Fitting a nanobody to a bacterial PDZ domain-containing protein

How does a protein loop grip a surface that mixes exposed backbone, greasy side chains and charges of both signs? Backbone groups need hydrogen-bond partners, hydrocarbon needs a close fit, and charges resist being stripped of water. That is the problem posed by our target, a PDZ domain-containing protein from Actinomycetota. Every structure and every verdict on binding here comes from computation, with no experiment behind it.

The target sequence: MIKVDAPPSLLEPLRLADSSDVAVGDAVLAIGSPFGLEGTLTSGIVSALHRQMTAPNDFTITDTIQTDAAINHGNSGGPLLDLRGRVIGVNAQIESDSGGSDGVGFAIPSNTVRSIARQLIERGEVRHAYLGITMVAVPGGVAVTKVQTGTPAERAGLRAATSSKTVHGQERPTGGDIITAFAGLRIDSAEALQSAVDARRPGDEVSITILRNGEQLTIDVTLAVRPARPS

The starting nanobody: QVQLQESGGGLVQPGGSLRLSCAASGSIFPPATMGWYRQAPGKQREQVATITRGGSTNYADSVKGRFTISRDNAKNTVYLQMNSLKPEDTAVYYCNAENSLSPYLYEESWGQGTQVTVSS

Structure prediction before any mutation:
């Protein structure tokens, strides 16, 4: 048991930033554990946002910040900071089969960390909402190409594309729904939909705005608990 | 979004062979599932073969024993070796990648297609 008897100013916690304000090109610092005496400090920029990581068990880790700051054993699990000293993410080390990091590191965004921490404090577990579709990005939204059986998407009556055509070398699914907004948030990419779903709780009733046969419609979806995956 | 570039199509005589390649770019990690689909004039696009990142394959009945799908995860590339080609294999062949954003939320991408013509 360790008791800390220090001035309040020495115990000020790092502030979590709103990671939705993070932009590509922002300067960052990756720091090891603040309680470790041998933490590693590295620097870089945000090189991409809303990236996914595939874990060794093929489970995809959602919505990450990509950085060229070196992430290694010394700073993995520590904070990724902006230049104001605010936490924008938590560093995540990955192993590359290509034989090196290649200047690519990842961090879990602070908004994601905050959401997970709240759930663990309240429930002792993390419960994820889910929808159950395959989609293709299109101008102004995401086109539904598959609706999985037994999912919130199926129960809500989302329709998968029945055909497709190529426009300027790009796939354009036809005959199904195009999602343009989710819970009042504009959806202009697959990553935007992923983030919007992740921000919701199982059991939430949300409105989805779609284009169906050229007509804008609003449908209600009740999200469900994502099935747990055996370890 | 993952970008897909097909190559290897062309004109071949019946009984011949072709090898299609599709390179994926714009993703840090290999897509969870890659595959080949084809569309003949006047017909619906049909699945030819798929392969998961872990190497599990699925083939349409019409190509089993003649076509082999493989992938090189380090190069983000999927291949279709097509042997014993028949005139009915004539179609535009499209590469597909399906990337899992999370369990039960997927984004798929398609290539522009490469023409395969089997004729005497």
């Amino acid at each position: 048991m360790i008791k800390v008897d220090a001035p309040p100013s020495l115990l000020e916690p790092l502030r979590l930033a709103d990671s939705s304000d993070v932009a590509v090109g922002d300067a960052v610092l990756a720091i090891g554990s603040p309680f470790g005496l041998e933490g590693t400090l590295t620097s870089g920029i945000v090189s991409a946002l809303h990236r996914q990581m595939t874990a060794p068990n093929d489970f995809t880790i959602t919505d990450t910040i990509q950085t060229d700051a070196a992430i290694n054993h010394g700073n993995s699990g520590g904070p990724l900071l902006d230049l104001r000293g605010r936490v924008i993410g938590v560093n995540a080390q990955i192993e590359s089969d290509s034989g090196g990091s290649d200047g690519v590191g990842f961090a879990i965004p602070s908004n994601t960390v905050r959401s997970i921490a709240r759930q663990l404090i309240e429930r002792g577990e993390v419960r994820h909402a889910y929808l159950g579709i395959t989609m293709v990005a299109v101008p102004g939204g995401v086109a539904v190409t598959k609706v999985q059986t037994g999912t919130p998407a199926e129960r809500a009556g989302l329709r998968a594309a029945t055909s497709s055509k190529t426009v300027h070398g790009q796939e354009r699914p036809t005959g199904g729904d195009i999602i343009t907004a989710f819970a009042g948030l504009r959806i202009d990419s697959a990553e935007a939909l992923q983030s919007a779903v992740d921000a919701r709780r199982p059991g939430d009733e949300v409105s989805i705005t779609i284009l169906r046969n050229g007509e804008q419609l609003t449908i209600d979806v009740t999200l469900a608990v994502r099935p747990a995956r055996p370890s | 979004q993952v970008q897909l570039q097909e190559s290897g199509g062309g004109l071949v005589q019946p009984g011949g062979s072709l090898r299609l390649s599709c390179a994926a770019s714009g993703s840090i990690f290999p897509p969870a599932t890659m595959g080949w689909y084809r569309q003949a004039p006047g017909k619906q696009r049909e699945q030819v073969a798929t392969i998961t990142r872990g190497g599990s394959t699925n083939y349409a009945d019409s190509v089993k024993g003649r076509f082999t799908i493989s992938r090189d995860n380090a190069k983000n590339t999927v291949y279709l070796q097509m042997n014993s080609l028949k005139p009915e294999d004539t179609a535009v062949y499209y590469c597909n990648a399906e990337n899992s954003l999370s369990p039960y939320l997927y984004e798929e991408s398609w290539g522009q297609g490469t023409q395969v013509t089997v004729s005497s």

Residues are numbered sequentially along each chain, without an antibody numbering scheme. At the start, the binder's CDR3 loop does most of the work. Its Tyr104, Tyr106 and Glu108 pair backbone to backbone with target Gly132, Ile133 and Met135, while its Leu105 rests in a largely greasy patch formed by target Ile133, Met135, Leu193 and Gln194. Each round mutates the best design so far, which we call the template.

Is Gly26Ser+Leu105Val likely to make the binder stickier toward the target? No, it is predicted to be less sticky. Binder Gly26, in CDR1, only grazes target Arg51, whereas Leu105 fills the greasy patch. The variant has no reliable pose, so we cannot read its new contacts. A shorter valine may fill the patch poorly, but either mutation could be responsible.

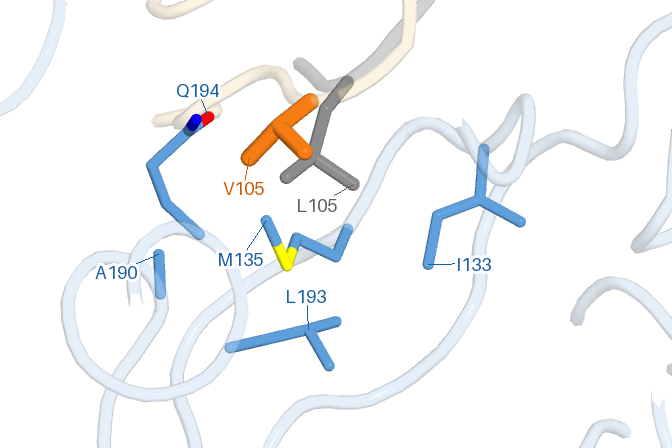
Leu105Val laid onto the template's pose near target Ile133, Met135, Leu193 and Gln194, with the old side chain gray, the new one orange and target residues blue. These views use one predicted model apiece and draw its polar contacts as dashes; the text follows the consensus of the predictions, so the two can differ.

Suppose we are deciding whether to order Ser27Gly+Leu101Gln: is it predicted to bind better or worse than the template? Worse; predicted binding drops. Binder Ser27 has no lasting contact, but Leu101, in CDR3, leans on target Ala190 and Gln194. A polar amide may suit that spot less well, or glycine may loosen CDR1. No dependable pose emerges to help us choose.

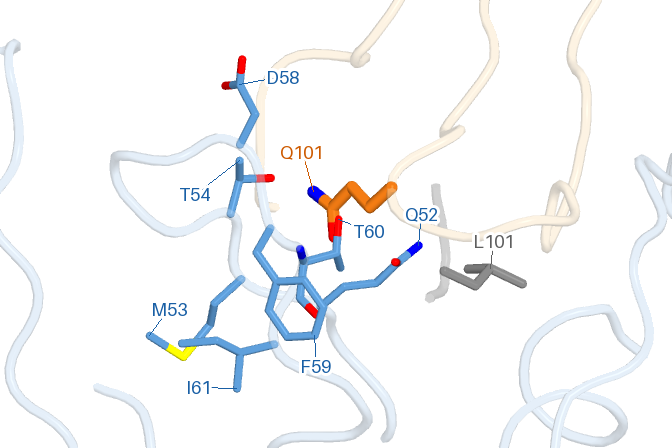
Leu101Gln laid onto the template's pose, with target Gln52, Asp58, Phe59 and Thr60.

Would Phe29Tyr+Leu105Gly be expected to bind less well than the template? No, better binding is predicted. In CDR1, binder Phe29 only brushes target Gln52 and Thr54, while Tyr29 lies against Thr54 and Ile94 and hydrogen-bonds to the backbone of Glu95. Gly105 gives up the leucine's packing, and the pose shifts. Binder Tyr104 now covers target Met135, Ala190, Leu193 and Gln194, and binder Leu101 moves to target Phe59 and Tyr130, pairing with the backbone of Thr60. The greasy patch has changed occupants. Both mutations enter the template.

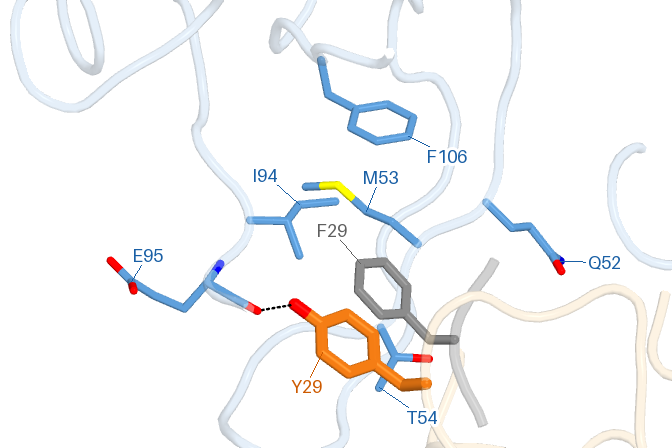
Phe29Tyr with target Gln52, Thr54, Ile94 and Glu95.

Is Tyr29Phe likely to make this new template stickier? No, it is predicted to be far less sticky, and the pose becomes uncertain. Removing just the hydroxyl removes the group that can bond to the backbone of target Glu95, so that bond probably helps anchor this arrangement. We also learn that Gly105 alone does not account for the previous gain.

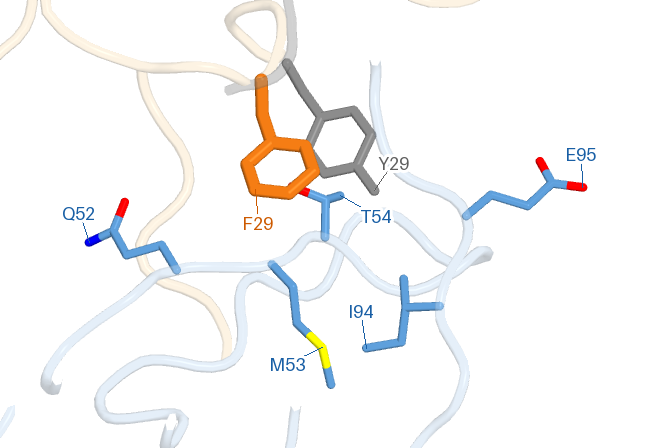
Tyr29Phe with target Thr54, Ile94 and Glu95.

If we ordered Tyr29Phe+Ser100Glu, should we expect better or worse binding? Much worse, by prediction. Binder Ser100, in CDR3, hydrogen-bonds to the backbone of target Asp58 and uses its own backbone to reach Thr60. Glutamate would bring a negative charge beside that aspartate, although there is no trustworthy pose to inspect. Since Tyr29Phe is already costly alone, we can say only that Glu100 does not rescue it here.

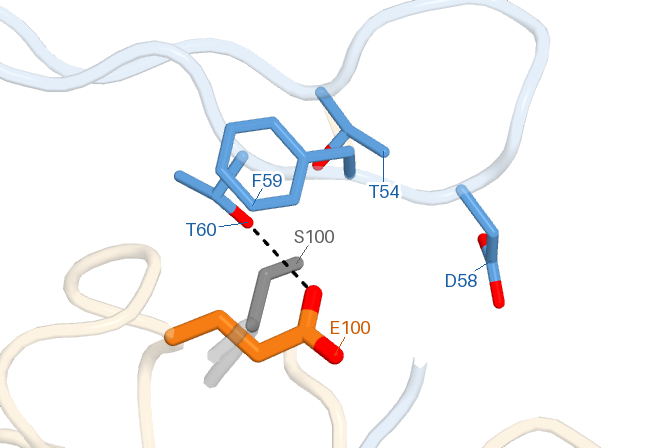
Ser100Glu with target Thr54, Asp58, Phe59 and Thr60.

Is weaker binding expected from Glu98Ile+Leu101Ile? Yes, far weaker binding is predicted, with no settled pose. Binder Glu98 forms a salt bridge with target Lys146, which isoleucine cannot do. Binder Leu101 nestles among target Phe59, Tyr130, Arg226 and Pro230, and isoleucine, branching closer to the backbone, may fit differently. Either could explain the loss.

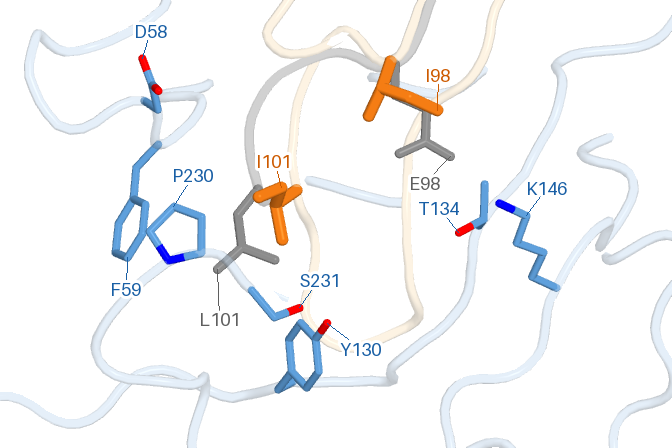
Glu98Ile+Leu101Ile laid onto the template's pose, with target Phe59, Tyr130, Lys146 and Pro230.

Is Leu101Ile+Tyr104Arg likely to make the binder stickier? No, it is expected to be much less sticky, and the model cannot place it with confidence. Arginine would put a charge where binder Tyr104 covers target Met135 and Leu193, plausibly an expensive burial. But Leu101Ile appears in both this round and the preceding one, so it remains a suspect too.

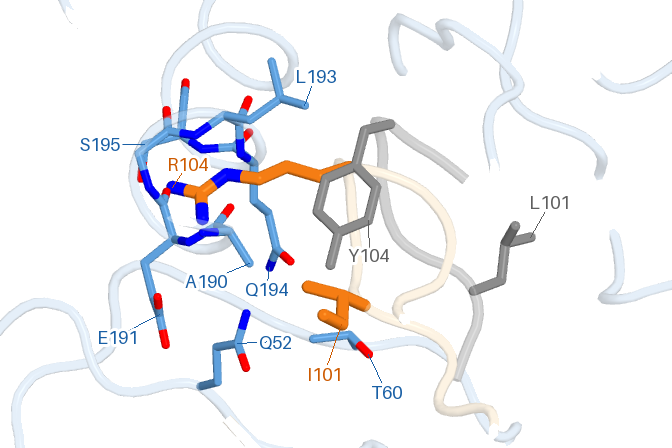
Leu101Ile+Tyr104Arg laid onto the template's pose, with target Thr60, Ala190, Leu193 and Gln194.

Consider ordering Tyr104Val: is it predicted to bind better or worse? Better; predicted binding improves. Valine keeps the backbone bonds to target Gly132 and Ile133 and the packing against Met135, Leu193 and Gln194. It lets go of Ala190 but picks up Ile133 and Val197, suggesting that a compact hydrophobic group sits more snugly in this pocket than a long ring. Elsewhere, binder Ile28 gains contact with target Ile94. Val104 joins the template.

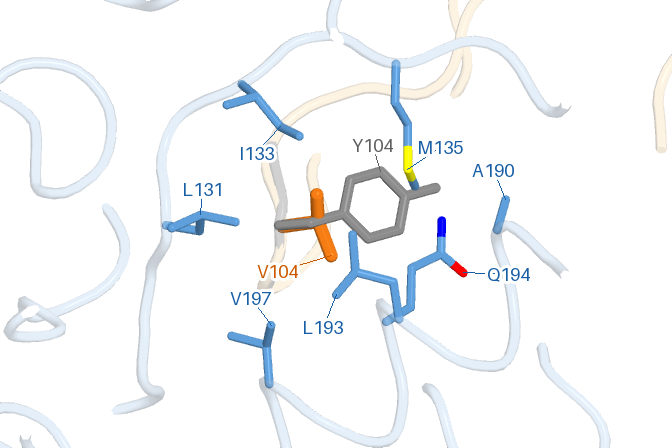
Tyr104Val with target Ile133, Met135, Leu193, Gln194 and Val197.

Would Ser100Glu, on its own, be expected to bind less well than this template? No, comparable binding is predicted. The serine's bonds to target Asp58 and Thr60 disappear, and the glutamate finds no steady partner. The pose shifts, breaking the salt bridge from binder Arg53 to target Asp58. In exchange, binder Leu101 reaches target Gln194, and binder Ser102 hydrogen-bonds to target Gln194 and Arg226. Gains and losses seem to cancel, and the template keeps Ser100.

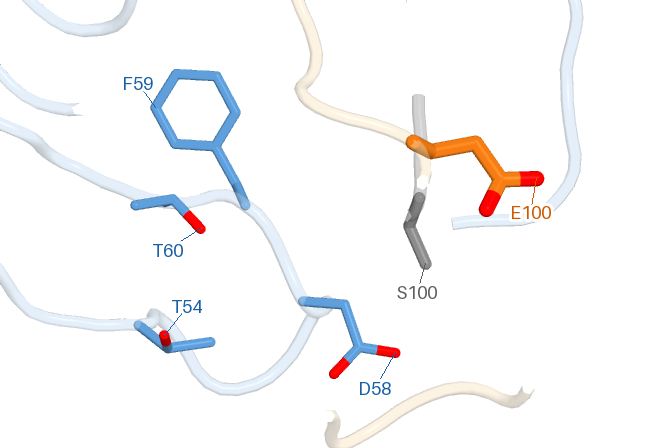
Ser100Glu beside target Thr54, Asp58, Phe59 and Thr60.

Is Glu107Met likely to make the binder stickier? No, it is predicted to be less sticky. Binder Glu107, in CDR3, rests on target Met135 and Ala190, close to the like charge of Glu191. Methionine preserves that packing and removes the apparent repulsion, and binder Ser102 even gains a hydrogen bond to target Gln194. The contacts do not explain this result.

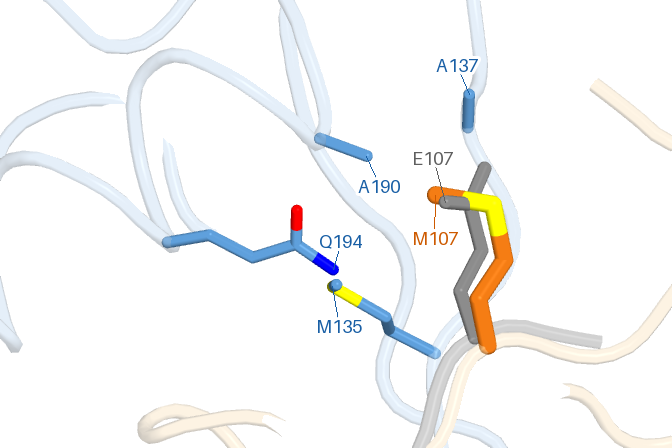
Glu107Met with target Met135, Ala190 and Gln194.

Were we to order Ser100Glu+Gly105Leu, would the prediction be better or worse binding? Much worse, with no credible pose. Ser100Glu alone is roughly neutral on this template, which points to the leucine. Binder Gly105 only skims target Tyr130, Ile133 and Gln148. Leucine is accommodated here in the starting design, but now that Val104 holds its former pocket, it may have nowhere suitable to go.

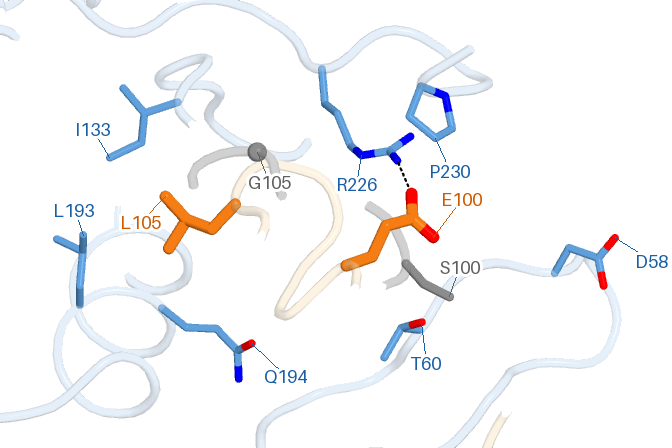
Ser100Glu+Gly105Leu with target Asp58, Thr60, Ile133 and Arg226.

Would Ile28His+Gly105Leu be expected to bind less well? Yes, far weaker binding is predicted. Binder Ile28, in CDR1, touches target Ile94 and Phe106, a hydrophobic surface that may welcome the more polar histidine less. Yet the pose is unresolved and Leu105 is present again, so we cannot judge histidine separately.

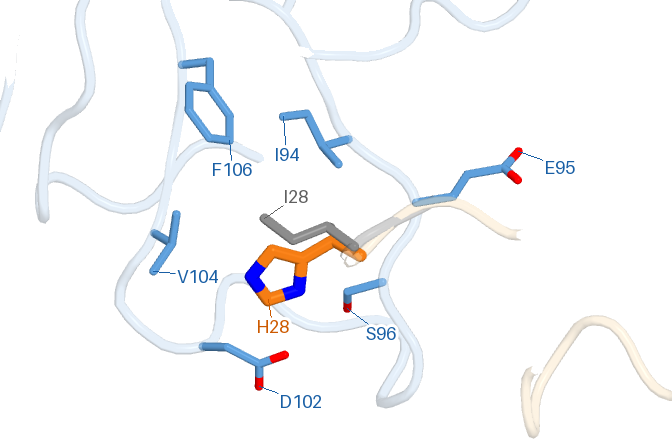
Ile28His laid onto the template's pose, with target Ile94, Glu95 and Phe106.

Is Tyr29Phe+Gly105Leu likely to make the binder stickier? No, it is expected to be far less sticky, again without a firm pose. In this template, binder Tyr29 rests only on target Thr54 and no longer bonds to Glu95, so its hydroxyl has less obvious work to do. The thread linking this loss to the two before it is leucine at binder position 105.

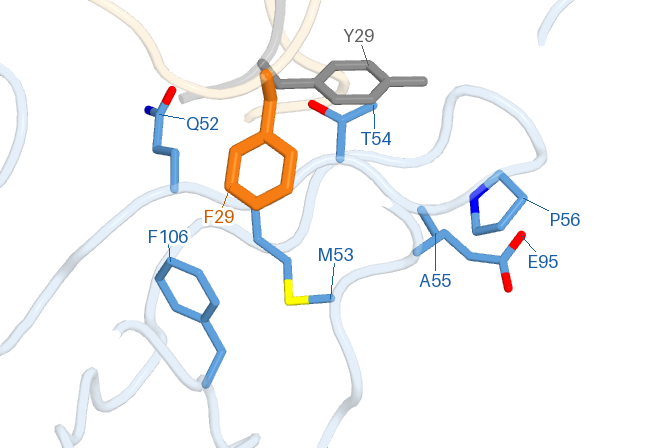
Tyr29Phe with target Met53, Thr54, Ala55 and Glu95.

Suppose Pro103Glu+Gly105Thr is up for ordering: is it predicted to bind better or worse? Far worse, and its placement is uncertain. Binder Pro103, in CDR3, sits against target Thr62, Val197 and Asp198 and pairs with the backbone of Leu131. Glutamate would relax the proline's rigid bend and bring negative charge toward Asp198, while threonine adds bulk at position 105. Both are plausible costs, and this round cannot separate them.

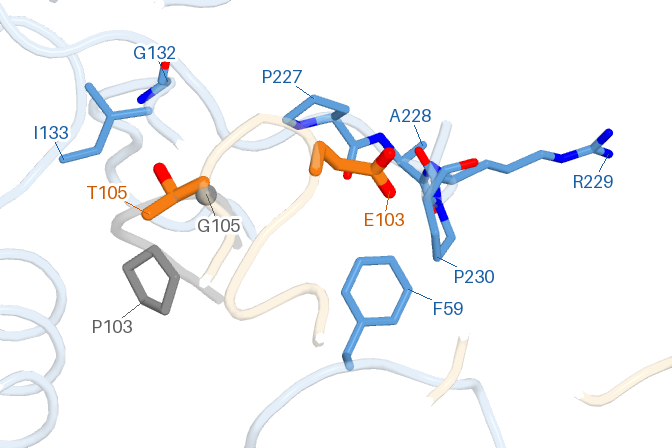
Pro103Glu+Gly105Thr laid onto the template's pose, with target Phe59, Gly132, Ile133 and Pro227.

Would Tyr29Phe+Ser100Glu be expected to bind less well than the present template? No, better binding is predicted. The pose shifts, and binder Phe29 spreads over target Met53, Thr54 and Ala55, where tyrosine touches only Thr54. Binder Glu100 trades the serine's bonds for packing on target Thr54 and a bond from its own backbone to Gln52, though it stays near the like charge of Asp58. Binder Leu101 gains target Met135 and Gln194, while the salt bridge from binder Arg53 is lost. Because Glu100 alone is neutral, Phe29 appears to help in its company. And because this same pair fares badly alongside Tyr104, its benefit evidently depends on Val104. Both mutations are kept.

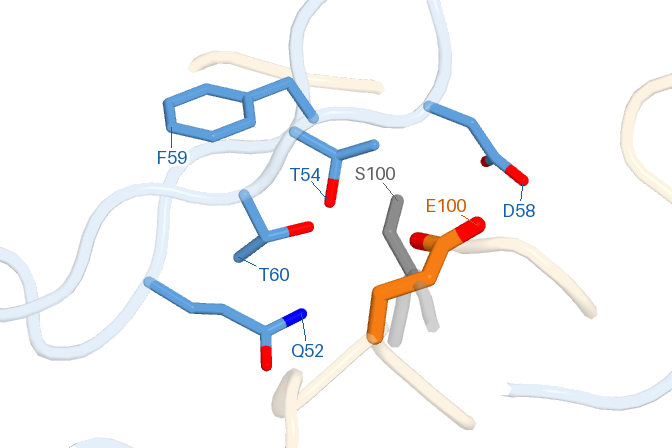
Ser100Glu with target Gln52, Thr54, Asp58 and Thr60.

That variant is the best overall, predicted to bind far better than the starting nanobody, with moderate confidence in its modelled interface. Position 29 is back to phenylalanine, so the net change is Ser100Glu+Tyr104Val+Leu105Gly.

The final sequence: QVQLQESGGGLVQPGGSLRLSCAASGSIFPPATMGWYRQAPGKQREQVATITRGGSTNYADSVKGRFTISRDNAKNTVYLQMNSLKPEDTAVYYCNAENELSPVGYEESWGQGTQVTVSS

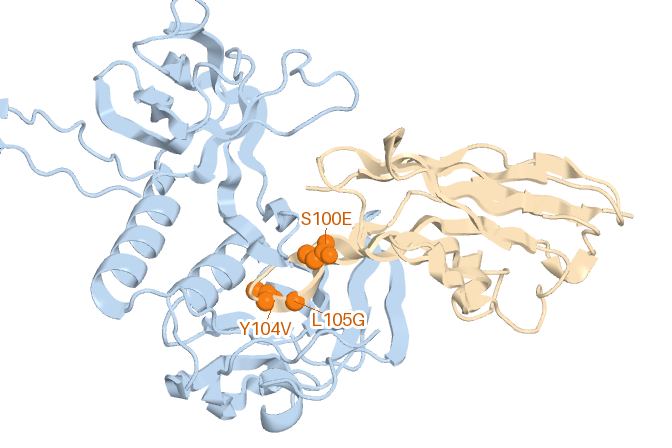
The final complex, with the target pale blue, the binder pale orange and the side chains that differ from the start as orange spheres.

So what does this target want? The predictions favor a CDR3 whose residues 103, 104, 106 and 108 pair with the target backbone from Leu131 to Met135. They favor a compact hydrophobic side chain at binder position 104, against target Ile133, Leu193 and Gln194, with glycine following it. Binder Leu101 and Pro103 supply neighboring packing, though neither is tested alone. In CDR1, Ile28 meets target Phe106, and an aromatic ring at position 29 covers target Met53 to Ala55, with phenylalanine favored when Glu100 and Val104 accompany it. Around the rim, the final model pairs binder Glu98 with target Lys146, binder Glu107 with target Arg51, and the binder's framework Arg45 with target Glu171.

The predictions argue against bulk at position 105 once residue 104 owns the pocket, against replacing Glu107 with methionine and, more tentatively, against charge at 103 or 104 or substitutes for Leu101. Above all, they favor judging each mutation among its neighbors, since one change in the loop can reverse the predicted effect of others.